The target was the flagellar protein FliT from a Vulcanimicrobiota bacterium: MLPSDSPARSAALAEIGALESSCAELEAALQEHDWERLDTAIGTARRITHALEKELEREDLDRDEAFDDFVRERLERIHAIRDRQIVRLSAYHEELGERLKTFVKFKAYARSIGANSIPPRRAGLDSQQ

The starting binder was a nanobody, numbered sequentially along its chain: DVQLVESGGGSVQAGGSLRLSCAASGKSISSYTMGWFRQAPGKEREGVAAGFSETGSTYYADSVKGRFTVSLDNAENTVYLQMNSLKPEDTALYYCAAALFETESPLKPKLYFYWGQGTQVTVSS

Computed backbone of the complex, before any changes:
Amino acid sequence: MLPSDSPARSAALAEIGALESSCAELEAALQEHDWERLDTAIGTARRITHALEKELEREDLDRDEAFDDFVRERLERIHAIRDRQIVRLSAYHEELGERLKTFVKFKAYARSIGANSIPPRRAGLDSQQ
Amino acid sequence: DVQLVESGGGSVQAGGSLRLSCAASGKSISSYTMGWFRQAPGKEREGVAAGFSETGSTYYADSVKGRFTVSLDNAENTVYLQMNSLKPEDTALYYCAAALFETESPLKPKLYFYWGQGTQVTVSS
């Protein structure tokens, strides 16, 4: 990152950094099977993605090829991490896995989990998935 | 990375129809928001239609609603734009594009990081 970059470039890059940090938070929560922490982290990642969208749309953001290449590479790494986390999360907690999947896309894949609207189902995850 | 190749452009008389195709390779289109954009000479690139294969959700610019339909075929890894009731003002270079993250503004070109080369559509009166 160049020290003389515009405030708009700095703001966009800060949101990308926040998304990278959210991947680490999701990873930690997934390793600990802390479903409440995981659910909170998914919500945070969604808010950061929305903020990044606003920064990328700004008229005063000068987006040359080098800037876009830098942003694209970082977003691809984030996307790849999320793909792997979605697979792992769906194996452990189907509802949260579906919610993580949906924030990568524009439309929520809304599914009611079974008859019981309850916190994570750890026992079911251990047996099949 | 995804590569996008458009086809199906051409010349047609007003009132006619064309079907554009966008073949994707490298990654599945189900991993991206897919959009169609166009740019007429002397004008800025504008969003036309966008779609999400997993949910079937679609979005359209007001100028094309009811005339254009976006569809996605995951099995063929291809995005289509069916353009009916074409008008001279639809004349433009049409681009397929992919976005990397969830967005609430799917017709904004600044949110797309992968672009095809474009296919020309010319509508004569």
């Amino acid at each position: 990152m160049l020290p003389s970059d515009s405030p708009a470039r700095s703001a966009a890059l800060a949101e990308i950094g926040a998304l990278e940090s959210s991947c680490a938070e999701l990873e930690a929560a997934l390793q600990e099977h802390d479903w409440e922490r995981l659910d909170t982290a998914i919500g945070t990642a969604r808010r950061i993605t929305h903020a990044l969208e606003k920064e990328l749309e700004r008229e005063d953001l000068d987006r040359d090829e080098a800037f876009d290449d830098f942003v694209r590479e970082r977003l691809e790494r984030i996307h790849a991490i999320r793909d792997r986390q979605i697979v792992r999360l769906s194996a452990y907690h189907e509802e949260l896995g579906e919610r993580l999947k949906t924030f990568v896309k524009f439309k929520a894949y809304a599914r009611s989990i079974g008859a019981n609207s309850i916190p994570p189902r750890r026992a079911g995850l251990d047996s099949q998935q | 990375d995804v590569q996008l190749v458009e086809s199906g452009g051409g010349s047609v008389q007003a009132g006619g129809s064309l079907r554009l195709s966008c073949a994707a390779s490298g990654k599945s289109i189900s991993s991206y928001t897919m959009g169609w954009f166009r740019q007429a000479p002397g004008k800025e690139r504008e969003g036309v239609a966008a779609g999400f294969s997993e949910t079937g959700s679609t979005y359209y610019a007001d100028s094309v609603k009811g005339r254009f339909t976006v569809s996605l075929d995951n099995a063929e890894n291809t995005v289509y734009l069916q353009m009916n009731s074409l008008k001279p003002e639809d004349t433009a270079l049409y681009y397929c594009a992919a976005a990397l993250f969830e967005t609430e503004s799917p017709l904004k070109p600044k949110l797309y990081f992968y672009w095809g080369q474009g296919t020309q559509v010319t509508v004569s009166s």

All structures and effects on binding described here were computed, and none was measured experimentally.

The first mutant, L100M+S105H, altered the binder's CDR3 loop. Leu100 had rested against target Arg72, Leu75 and Glu76, while Ser105 had hydrogen-bonded to target Glu53 and Glu57. The pair was favored by the calculation and became the parent sequence. Met100 kept the contacts with Arg72 and Leu75 and reached target His79, whereas His105 only grazed Glu57, and binder Glu104 lost its hydrogen bond to target His50. The reach of the flexible methionine may have outweighed the lost polar contacts, although neither substitution was tested alone.

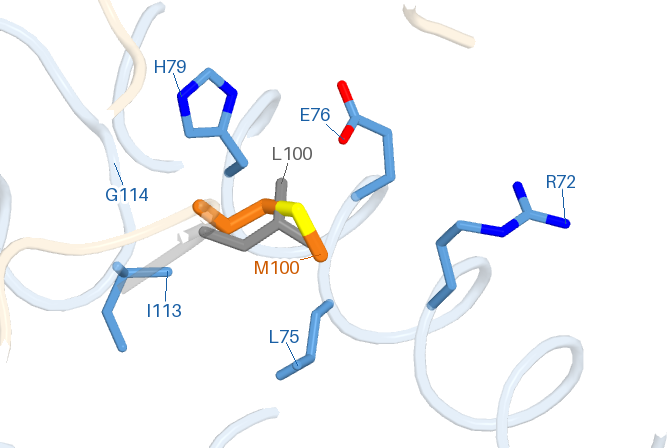
L100M is shown near target Arg72, Leu75, Glu76 and His79, with the old side chain in gray, the new one in orange and target residues in blue. The close-ups each come from a single predicted structure, whose polar contacts are dashed; the text follows the consensus of the predictions, so the two can differ.

S31I+E54D changed CDR1 and CDR2, where the backbone of Ser31 had hydrogen-bonded to target His79 and Glu54 had formed a salt bridge with target Arg111. This mutant was predicted to be strongly deleterious. No reliable complex was obtained, so crowding by the branched isoleucine and the shorter reach of aspartate remained only possible explanations.

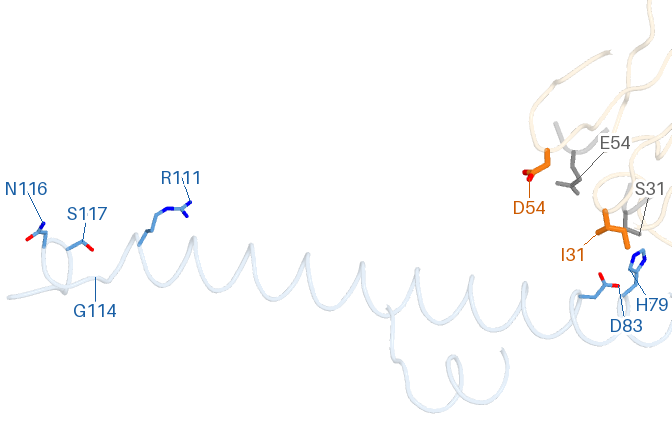
S31I+E54D is shown with target His79, Asp83 and Arg111.

F101V replaced a CDR3 aromatic ring that had contacted target Leu75 and Ile113. The calculation strongly disfavored it. Val101 retained only Leu75, and although binder Met100 gained contacts, Ser31 and Tyr32 lost hydrogen bonds to the target and Phe113 parted from Leu75. A large side chain at position 101 probably helped to seat the surrounding binder residues.

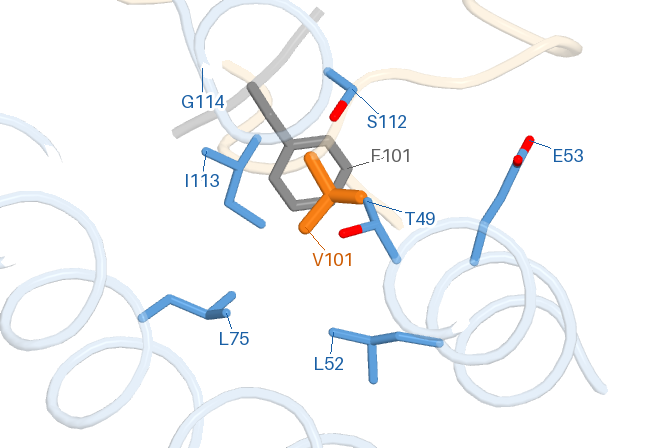
F101V is shown among target Thr49, Leu52, Leu75 and Ile113.

F101Q exchanged the same ring, with its contacts to target Leu75 and Ile113, for a polar amide. This substitution was also strongly disfavored by the calculation, and the nanobody could not be placed with confidence. Together with the valine result, this suggested that the site needed both bulk and nonpolar surface.

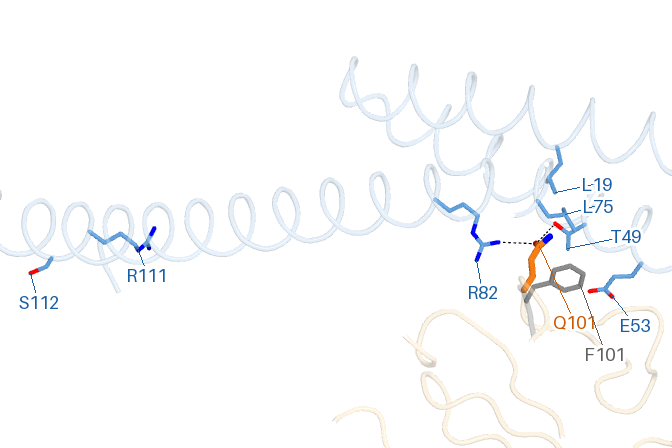
F101Q is shown with target Thr49, Glu53, Leu75 and Arg82.

In Y32K+H105K+F113H, Tyr32 had hydrogen-bonded to target Glu76 and leaned on His79, and His105 had lain at the edge of target Glu57. Phe113 had nestled among target Leu56, Asp68, Val71, Arg72 and Leu75. The combination was predicted to be highly deleterious and gave no dependable binding geometry. A smaller, more polar ring may have suited the largely nonpolar site of Phe113 poorly, but either new lysine could also have contributed.

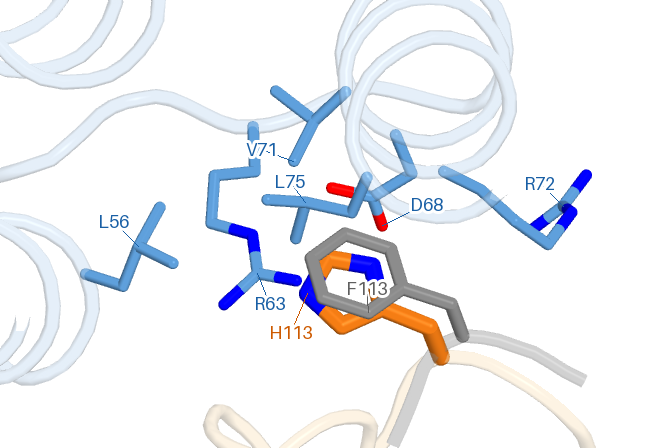
F113H is shown among target Leu56, Asp68, Val71, Arg72 and Leu75.

F113W enlarged the ring that had occupied this site between target Leu56, Val71 and Leu75. A large deleterious effect was predicted. Trp113 kept most of the old contacts but exchanged Leu56 for target Arg63, the nanobody shifted, and binder Tyr32 lost its hydrogen bond to target Glu76. The indole was probably too large to fit without disturbing the rest of the interface.

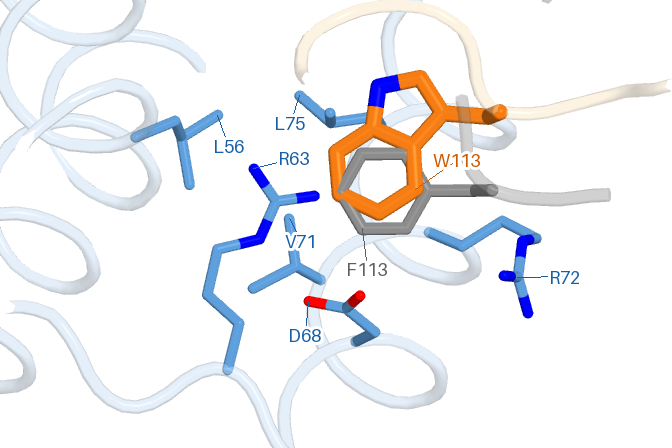
F113W is shown with target Leu56, Arg63, Val71 and Leu75.

M100P+F101L+E104V changed three CDR3 residues. Met100 had contacted target Arg72, Leu75 and His79, Phe101 had contacted Leu75 and Ile113, and Glu104 had only brushed target His50 and Glu53. The mutant was disfavored by the calculation. In a shifted complex, Val104 lay against His50 and Glu53 and made a backbone hydrogen bond to the latter, but Pro100 lost Arg72 and Leu101 lost Ile113. The outcome was consistent with a need for bulk at position 101, though proline may also have constrained the loop.

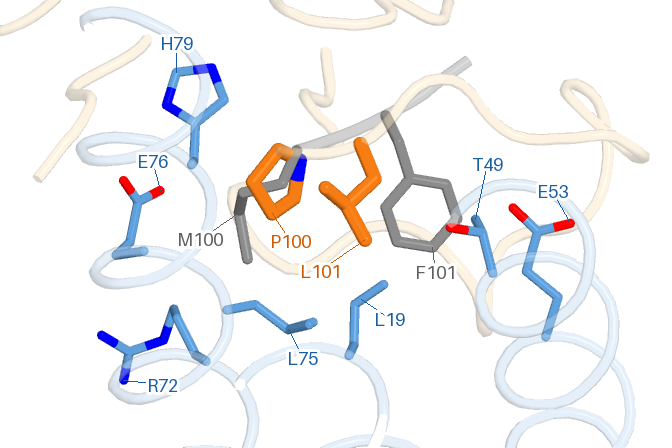
M100P+F101L is shown near target Thr49, Arg72, Leu75 and His79.

F52W+F101S replaced Phe52, a CDR2 residue with no persistent target contact, and Phe101, the neighbor of target Leu75 and Ile113. It was predicted to be strongly deleterious, and no credible complex emerged. Loss of the ring at position 101 was the likelier cause given the earlier single substitutions, but an effect of Trp52 could not be excluded.

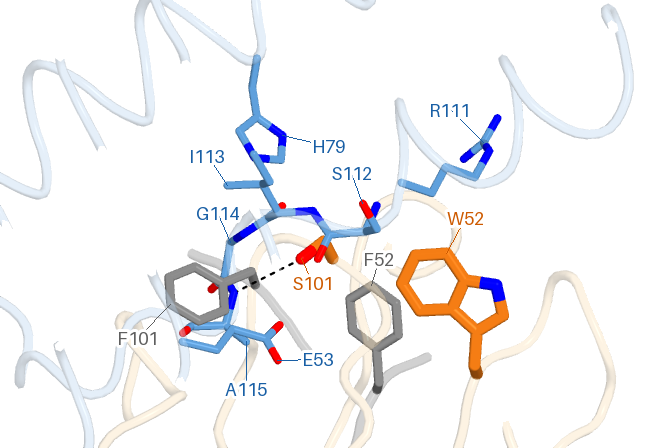
F52W+F101S is shown with target Glu53, His79, Arg111 and Ile113.

T103L altered a CDR3 threonine that had made only glancing contact with target Glu53. The substitution was predicted to be beneficial and was carried into the parent sequence. Leu103 packed against Glu53, while binder Leu111 lost its contact with target Leu56. Glutamate has nonpolar methylene groups beneath its charged tip, and the longer leucine probably covered these better than threonine had.

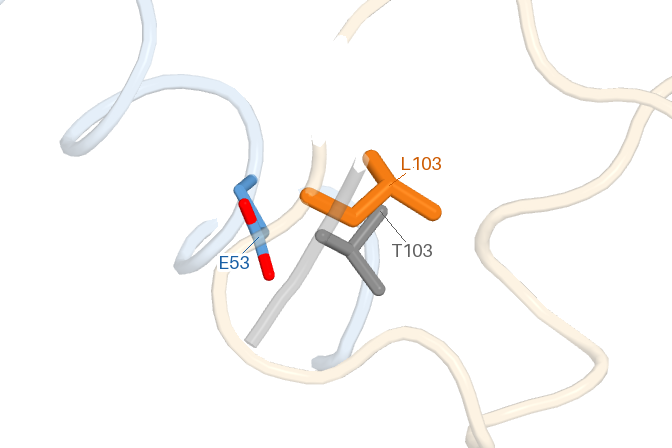
T103L is shown beside target Glu53.

In E54W+L103R, binder Glu54 had no stable target partner in the updated parent sequence, and Leu103 had lain against target Glu53. The calculation strongly disfavored the pair. Trp54 reached target Ile86, Arg103 formed a salt bridge with Glu53, and binder Lys108 formed another with target Glu57. These apparent gains did not explain the result, although salt bridges do not always repay the cost of removing water from charged groups.

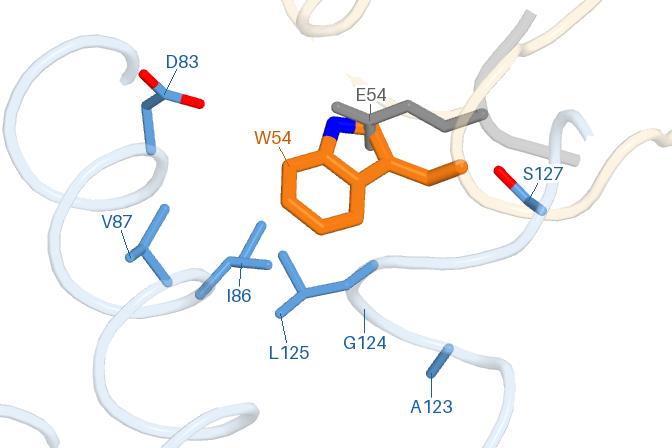
E54W is shown near target Asp83, Ile86 and Val87.

Y32S+F52I+M100V involved all three CDRs. Tyr32 had engaged target Glu76 and His79, Phe52 had lacked a lasting contact, and Met100 had spanned target Arg72, Leu75, Glu76 and His79. The mutant was predicted to be roughly neutral, and the parent sequence was retained. Neither Ser32 nor Ile52 held a target contact, and Val100 kept all but Arg72. Elsewhere, binder His105 gained a hydrogen bond to target Glu53 and Leu111 regained target Leu56, which may have offset the losses.

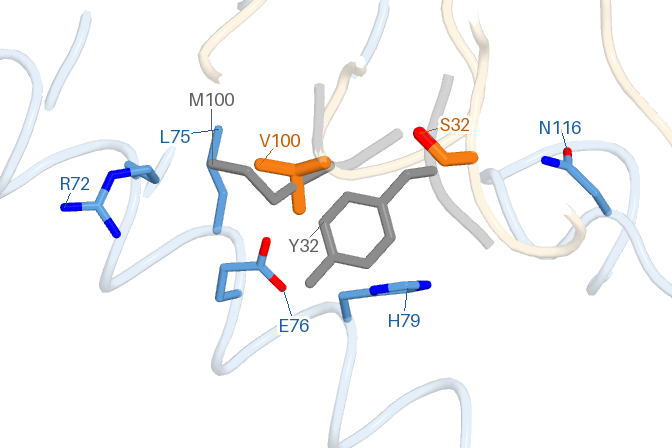
Y32S+M100V is shown with target Arg72, Leu75, Glu76 and His79.

M100H changed only the methionine lying across target Arg72, Leu75, Glu76 and His79. The calculation neither favored nor disfavored it appreciably, so the parent sequence stood. His100 gave up Arg72 but hydrogen-bonded to Glu76 and, through its backbone, to His79. Lost packing and new polar contacts appeared to balance at this fairly tolerant position.

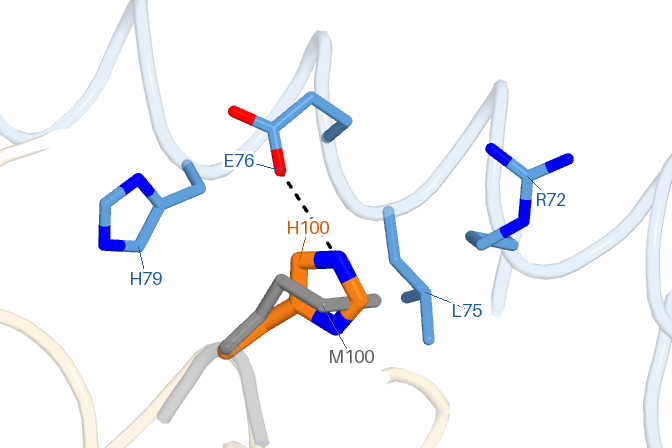
M100H is shown against target Arg72, Leu75, Glu76 and His79.

In S31P+L111P+Y114Q, Ser31 had hydrogen-bonded to target His79 and Asp83, and Leu111 had contacted target Glu53 and Glu57. Tyr114 had rested on target Arg72 while hydrogen-bonding to Glu76. The combination was predicted to be highly deleterious. Pro31 touched His79 without the hydrogen bonds, Pro111 kept only Glu57, and Gln114 made only a hydrogen bond to Arg72. These losses probably outweighed new contacts by binder Phe101 and Lys108. Proline lacks both the hydroxyl and the backbone NH of serine, but no single substitution could be held responsible.

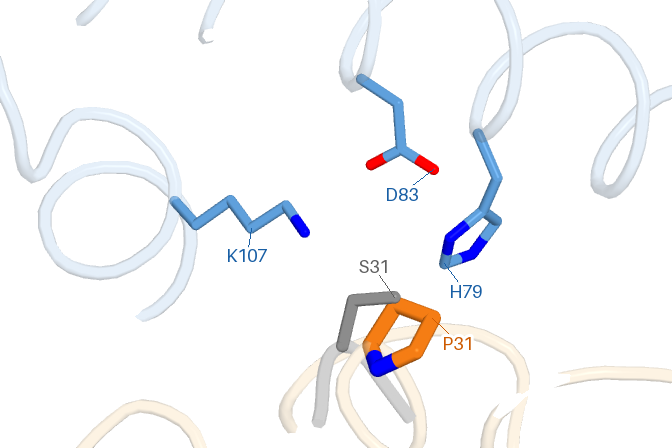
S31P is shown with target His79, Asp83 and Lys107.

M100H+F101W+H105S was confined to CDR3. Met100 had contacted target Arg72, Leu75, Glu76 and His79, and in this parent sequence Phe101 had lain against target Leu75, Ile78 and His79, while His105 had hydrogen-bonded to target Glu53 and Glu57. The mutant was favored by the calculation and became the parent sequence. Trp101 bridged target Thr49, Leu52, Leu75 and Ser112 and hydrogen-bonded to Glu53. His100 bonded to Glu76, Ser105 made only marginal contacts, and binder Leu111 recovered target Leu56. Because M100H alone had been neutral, the indole, with its broad surface and NH donor, was a plausible source of the gain, although its effect was not separated from those of the accompanying substitutions.

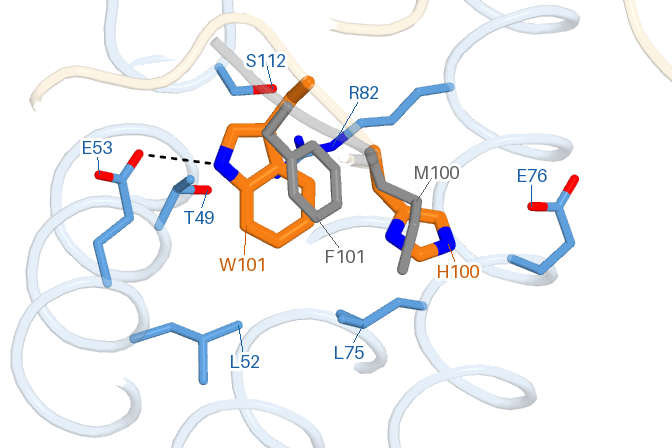
M100H+F101W is shown among target Thr49, Leu52, Glu53, Leu75 and Glu76.

S31N+L103S+Y114K replaced the serine bonded to target His79 and Asp83, the leucine covering target Glu53, and the tyrosine engaging target Arg72 and Glu76. The calculation strongly disfavored this mutant and yielded no trustworthy placement. Ser103 may have surrendered the packing that leucine had added, and Lys114 may have been repelled by Arg72, but neither idea could be checked against contacts.

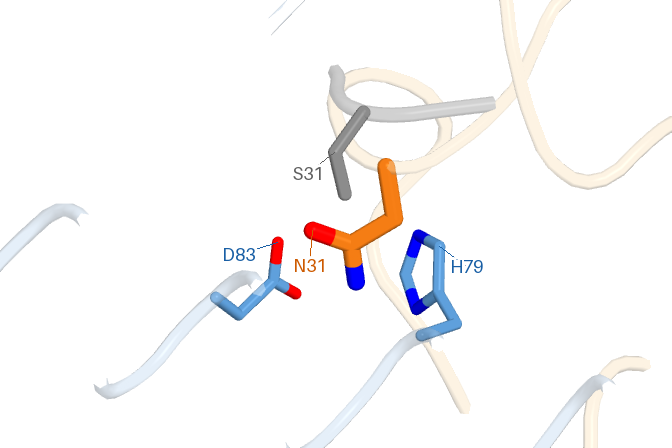
S31N is shown near target His79 and Asp83, with the mutant superimposed on the pose of the parent sequence.

L111M replaced a CDR3 leucine that had contacted target Glu53, Leu56 and Glu57. It was predicted to be deleterious and was not retained. Met111 lost Glu57, binder Trp101 lost its hydrogen bond to Glu53, and binder Phe113 parted from target Arg63. Polar contacts appeared elsewhere, including a salt bridge between binder Lys27 and target Glu76, but the branched leucine probably supported the loop better than the more flexible methionine.

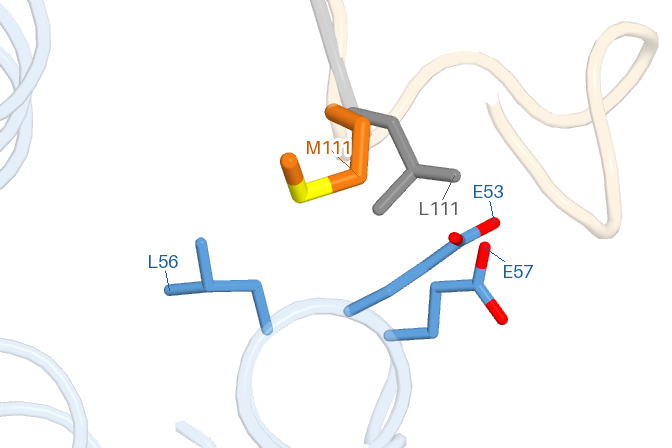
L111M is shown with target Glu53, Leu56 and Glu57.

The best design overall differed from the start by L100H+F101W+T103L, position 105 having returned to serine. It was strongly favored over the starting nanobody by the calculation, and its interface was predicted with confidence. Its sequence was: DVQLVESGGGSVQAGGSLRLSCAASGKSISSYTMGWFRQAPGKEREGVAAGFSETGSTYYADSVKGRFTVSLDNAENTVYLQMNSLKPEDTALYYCAAAHWELESPLKPKLYFYWGQGTQVTVSS

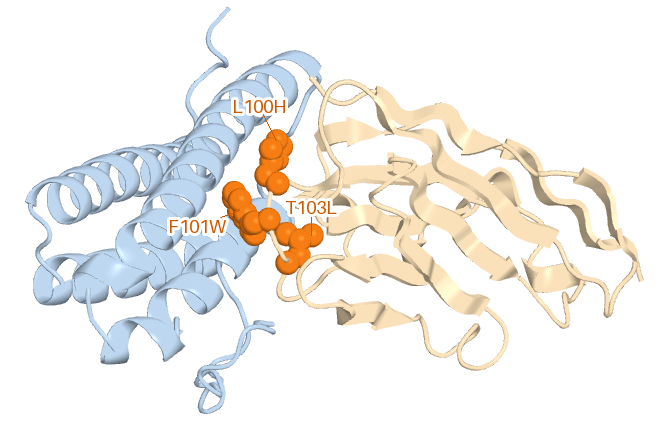
The whole final complex is shown with the target in pale blue, the binder in pale orange and the side chains that differ from the start as orange spheres.

Taken together, the predictions favored a binder whose CDR3 covered the nonpolar helical surface around target Leu52, Leu56, Val71 and Leu75. Two aromatic binder residues appeared to anchor it: a large ring at position 101, tryptophan in the best design, and phenylalanine at position 113. Leucine was preferred at binder positions 103 and 111, even beside the acidic target residues Glu53 and Glu57. Position 100 was more permissive, accepting methionine, histidine or, in one combination, valine against target Leu75, Glu76 and His79. Around this core, binder Ser31 hydrogen-bonded to target His79 and Asp83, and binder Tyr32 and Tyr114 to target Glu76. Tyr32 was lost without net cost in one mutant, whereas every mutant altering Ser31 or Tyr114 was strongly disfavored, though always alongside other substitutions. The predictions argued against small or nonaromatic residues at position 101, tryptophan at position 113 and methionine at position 111, and against taking extra salt bridges as evidence of a better interface.